# Reading a minibinder interface on beta-tubulin

The surface this binder covers combines helices and strands, with nonpolar side chains bordered by polar and charged ones. It belongs to a tubulin beta chain from Lophotrochozoa, and the binder is a three-helix protein of 90 residues.

Target sequence: MREIVHIQAGQCGNQIGSKFWEVISDEHGIDPVGMYHGEKDVQLERINVYFSEACGGKYVPRAVLLDLEPGTMDSIRSGAFGKLFRPDNFVFGQSGAGNNWAKGHYTEGAELVETVMDVIRRECETCDCLQGFQLAHSLGGGTGSGMGTLLIGKIREEYPDRIMNTFSVMPSPKTAYIMLNTVTSHWHGNNDVLCAIV

Starting binder: EESLLMRAYEIADSGDEDRIEELKEGAKKVREEKREKLREILAEQERAEEEADDGDEDYVNEELLKKGIAVFTVILYRQMIIDILEAAQQ

All structures and effects described here are computed, and none has been confirmed by experiment. Each step mutates the binder and compares it with the reference, the best design so far.

## The nonpolar patch around target F167

Step 1 combines L4F and F72Y. Binder L4 only grazes target E27, while F72, in helix 3, rests against target I16, F167, V169 and I178. This binder is expected to bind less avidly than the reference. F4 makes no lasting contact. Y72 hydrogen-bonds to the F167 backbone but loses V169 and I178. A hydroxyl may suit this greasy site poorly, though L4F could share the blame.

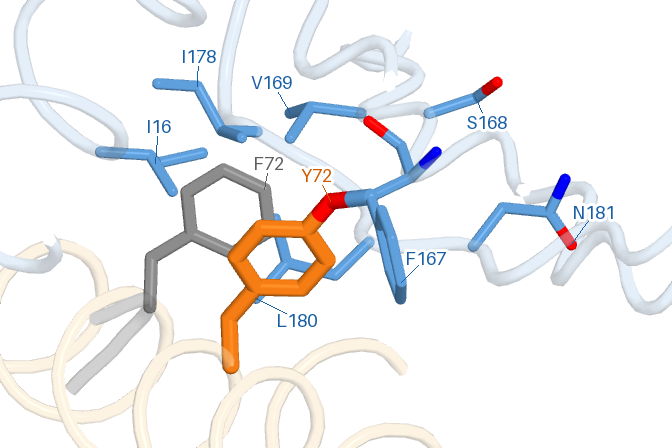
F72Y near target I16, F167, V169 and I178, with the old side chain gray, the new one orange and target residues blue. These views use one predicted model apiece and draw its polar contacts as dashes; the text goes by what most predictions agree on, which may be fewer bonds.

Step 2 pairs Y9Q with F72E, replacing the helix 1 ring that lies against target H28, V42, R46 and V49, along with the ring just discussed. Under these mutations, predicted binding is far worse. No reliable bound structure emerges. Removing two aromatic rings and placing a charge among nonpolar groups are both plausible causes.

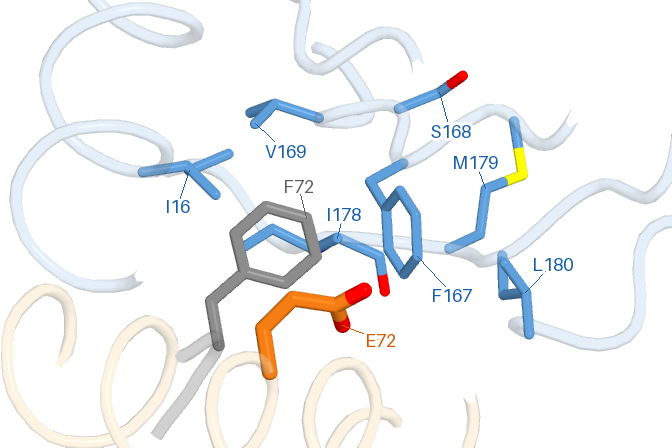
F72E with target I16, F167, V169 and I178.

## The edges of the interface

Step 3 is D83A, in helix 3, where the aspartate hydrogen-bonds to target N165. Adding it should make predicted binding about the same. Alanine merely brushes target Q131, so the lost bond apparently contributes little, perhaps because water serves as an equally good partner.

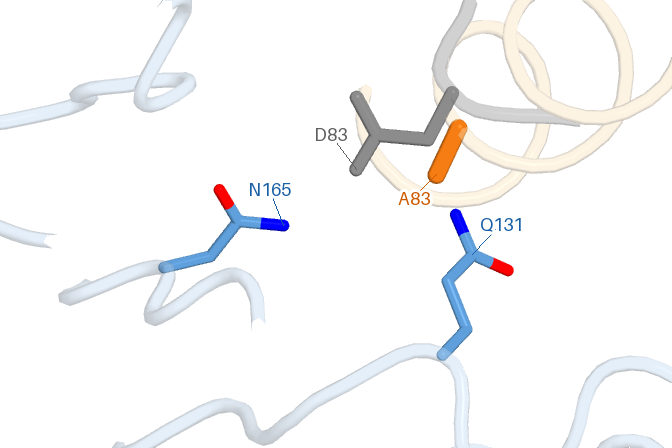
D83A beside target Q131 and N165.

Step 4, E10Q, changes a helix 1 glutamate lying against target V42. What it does, basically, is leave modelled binding as it was. Glutamine keeps the contact, which probably depends on shape more than charge.

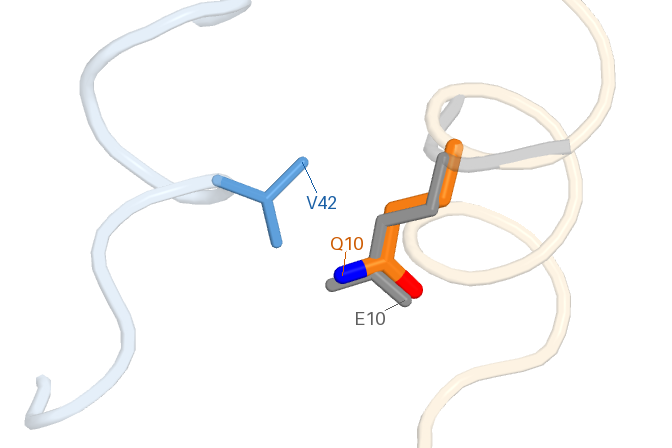
E10Q next to target V42.

Step 5 brings L42K in helix 2 and A87E in helix 3. The leucine skims target A176, and the alanine skims target Q131 and H188. The pair leaves the design a roughly equal binder in the prediction. K42 is only lightly in touch with the target, and E87 forms a salt bridge with target R2, while binder I69 loses target K19. A new salt bridge need not bring a net gain. The starting design remains the reference.

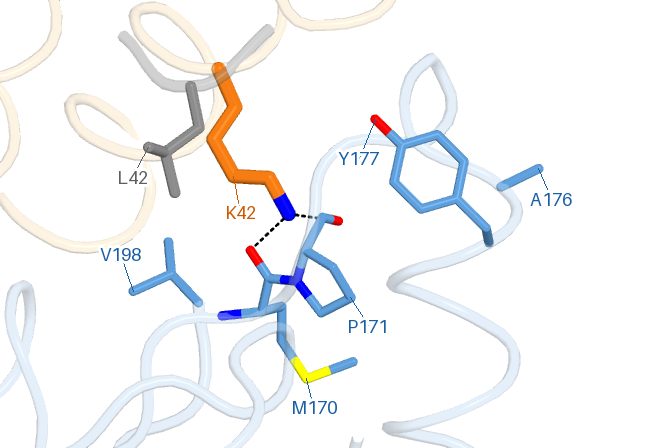
L42K near target P171, A176 and V198.

## Along the target's Q15 to H28 stretch

Step 6 combines E49R and L65Y. Binder E49, in helix 2, has no stable target contact, and L65, in helix 3, hardly reaches target Q15. Note on this pair: predicted binding goes up. Y65 lies against Q15 and hydrogen-bonds to it, although binder I69 again loses target K19. R49 stays out of contact, making tyrosine the likelier contributor, but neither is tested alone. Both enter the reference.

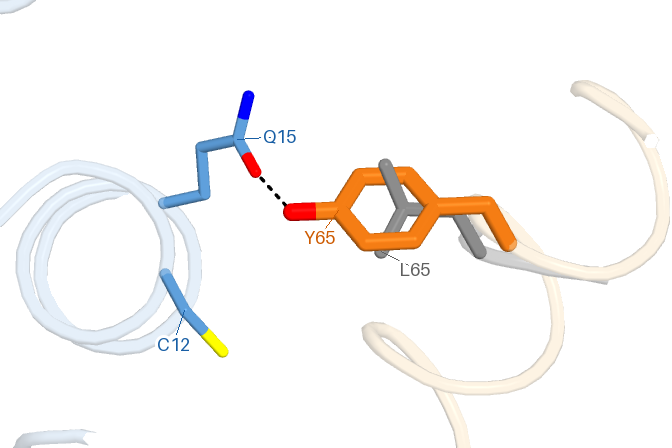
L65Y beside target C12 and Q15.

Step 7 makes L5F and M6L in helix 1. Binder L5 leans on target E27, and M6 fits among target H28, V42 and Q43. This binder is expected to bind far less avidly than the reference. Its placement becomes too uncertain to read contacts. A bulkier ring beside a branched replacement for flexible methionine may spoil the fit.

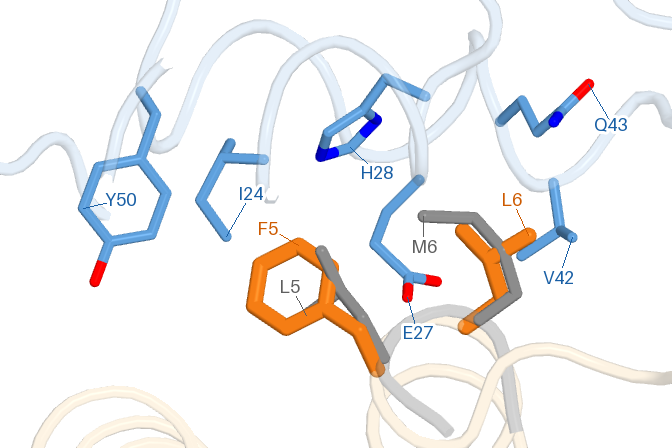
M6L and L5F near target E27, H28, V42 and Q43.

## Beside target N165

Step 8 pairs Q45E with D83N. Binder Q45, in helix 2, makes no persistent contact, while D83 bonds to target N165. Under these mutations, predicted binding is better. E45 remains away from the target, and N83 only grazes target N165 and L194. The contacts do not explain the gain, and removing the charge with alanine did not help earlier. Both mutations carry forward.

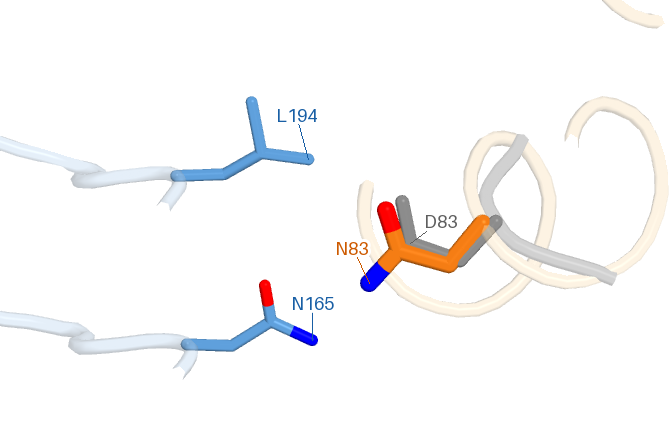
D83N with target N165 and L194.

Step 9 tries L4F with N83H, replacing residues that lightly touch target E27 and target N165 and L194, respectively. Adding them should make predicted binding weaker. F4 still just brushes E27, while H83 hydrogen-bonds to target Q131 and N165, and the binder shifts. The larger side chains may disturb its seating, but their effects cannot be separated.

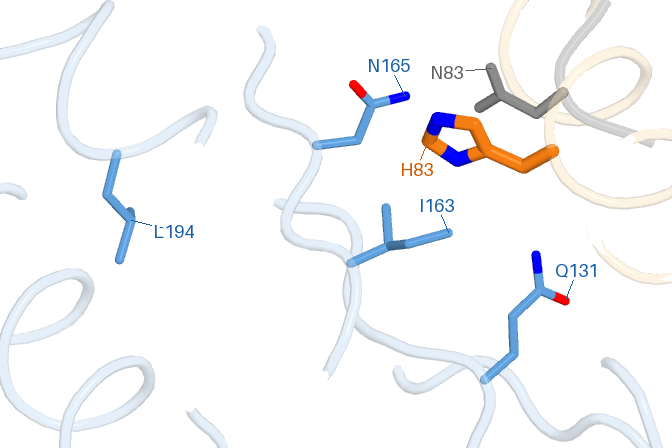
N83H among target Q131, I163, N165 and L194.

## Across the three helices

Step 10, M6Y, replaces the methionine nestled against target H28, V42 and Q43. What it does, basically, is reduce modelled binding. Tyrosine hydrogen-bonds to target Q43 and the E27 backbone and reaches target K40. However, the binder moves, its E10 leaves target V42, and its D13 approaches target E45, a like charge. As step 7 hinted, this site probably prefers a flexible, unbranched chain.

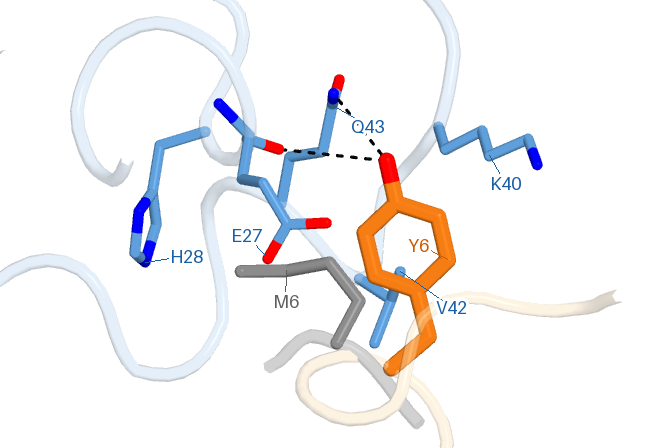
M6Y with target E27, H28, K40, V42 and Q43.

Step 11 combines R35W and Q79F. Binder R35, in helix 2, skims target A196, I197 and V198, and Q79, in helix 3, rests on target F167 and L194. The pair leaves the design a much weaker predicted binder. W35 scarcely meets target I178, and F79 contacts target F167 and L180. The binder shifts and its I69 loses target I16, suggesting that the added bulk is hard to accommodate.

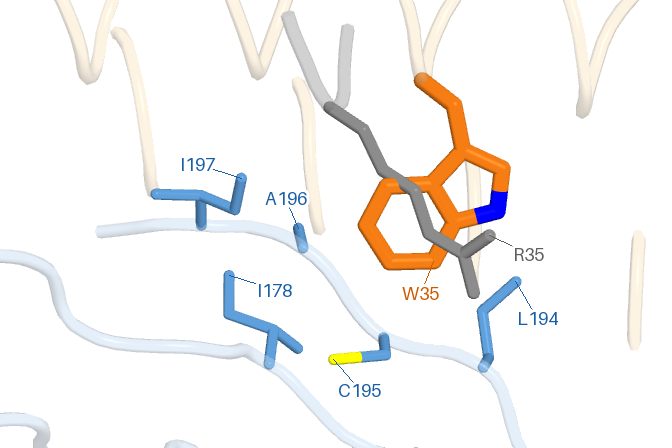
R35W near target I178, L194, A196 and I197.

Step 12 makes E50Q and Y77K. Binder E50, in helix 2, has no regular partner, while Y77, in helix 3, covers target V23, I24 and E27 and hydrogen-bonds to E27. Note on this pair: predicted binding goes down. Q50 remains out of contact. K77 forms a salt bridge with E27 but gives up I24, and the shifted binder loses its contacts with target Q15 through Y65 and target I16 through I69. The ion pair probably cannot replace the ring's broad surface.

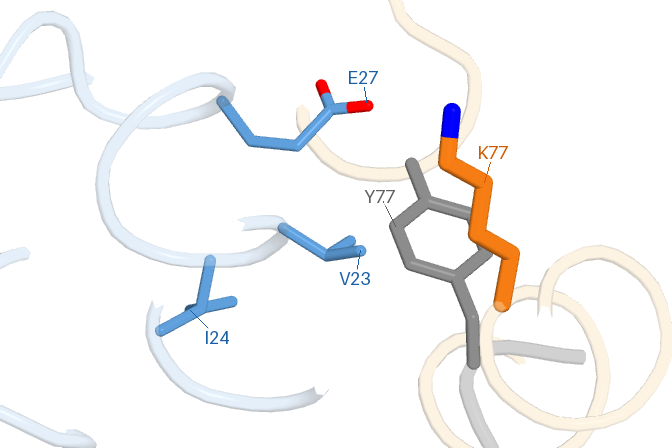
Y77K against target V23, I24 and E27.

## Around target F20 and I24

Step 13 is M80S, in helix 3, where methionine presses against target F20, I24 and Y50. This binder is expected to bind more avidly than the reference. Serine hydrogen-bonds to Y50. Meanwhile binder M6 gains target E27, and binder Y9 packs against target H28 and hydrogen-bonds to it. The small side chain may let helix 1 settle more closely while satisfying a polar partner. M80S joins the reference.

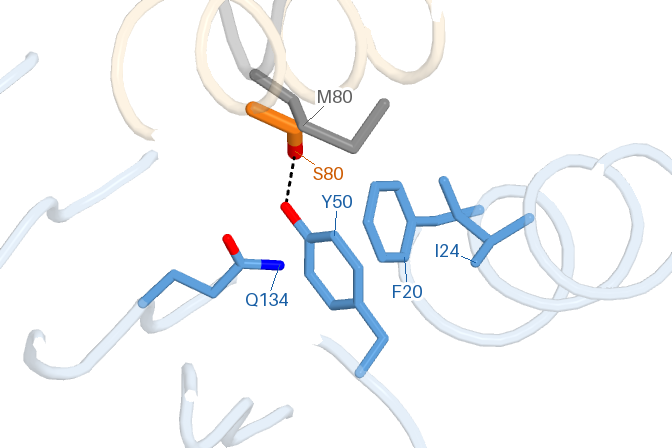
M80S among target F20, I24, Y50 and Q134.

Step 14 pairs T73H with N83D in helix 3. Binder T73 contacts target K19 and F20, and N83 now hydrogen-bonds to target Q131 and N165. Under these mutations, predicted binding is worse. D83 keeps both bonds, but H73 loses F20, and binder Q90 loses its bond to target R2. Histidine may fit poorly, though the restored charge could also matter.

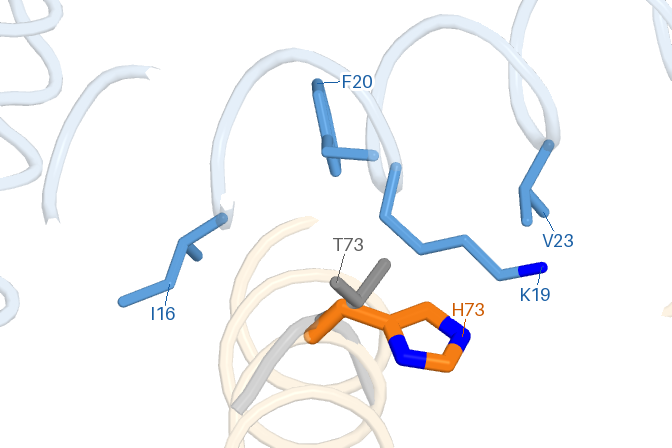
T73H near target I16, K19, F20 and V23.

Step 15 introduces S3R and L5R. Binder S3, in the opening loop, hydrogen-bonds to target E27, against which L5 also rests. Adding them should make predicted binding weaker. R3 retains only a glancing contact. R5 reaches target I24, forms a salt bridge with E27 and bonds to target H28, but the hydrogen bonds from binder Y9 to H28 and binder S80 to target Y50 disappear. The arginines seem to displace a better polar network.

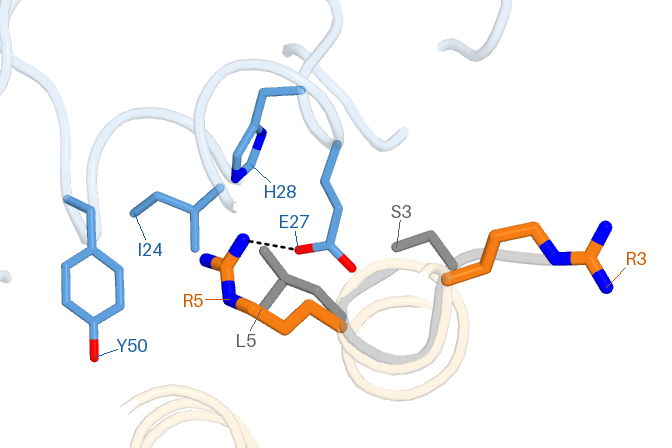
L5R and S3R near target I24, E27, H28 and Y50.

## The whole interface

The best design carries Q45E, E49R, L65Y, M80S and D83N. Its predicted binding is far better than the starting design's, and its interface is modelled with confidence.

Final binder: EESLLMRAYEIADSGDEDRIEELKEGAKKVREEKREKLREILAEEERAREEADDGDEDYVNEELYKKGIAVFTVILYRQSIINILEAAQQ

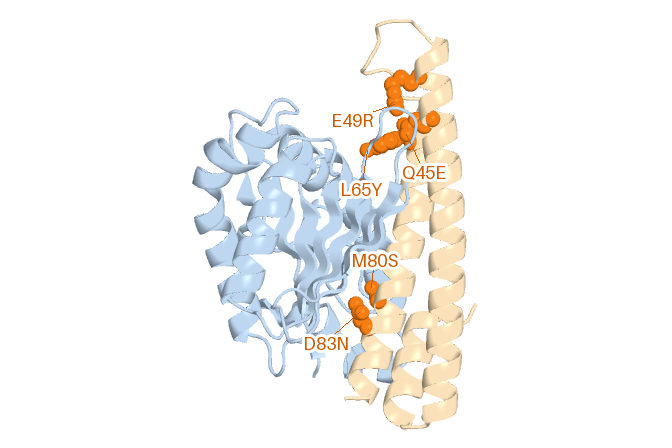
The final complex, with the target pale blue, the binder pale orange and side chains that differ from the start as orange spheres.

The predictions favor a largely nonpolar center on helix 3: binder F72 against target I16, F167 and V169, L76 against target F20 and F167, and compact T73 beside target K19. They also favor binder Y77 across target V23, I24 and E27, and tyrosine at 65 to meet target Q15. Position 80 does better with a small hydroxyl facing target Y50 than with methionine.

On helix 1, they favor flexible M6 and aromatic Y9 around target H28 and V42, with binder S3 and L5 beside target E27. Binder position 10 accepts glutamate or glutamine, and neutral asparagine is a reasonable choice at 83.

The changes to avoid, bearing in mind that most were tested in pairs, are polar groups at binder position 72, rings at 6, 35 and 79, and long positive side chains aimed at target E27. On this surface, the predictions give little reward for a new hydrogen bond or salt bridge that disturbs the surrounding fit.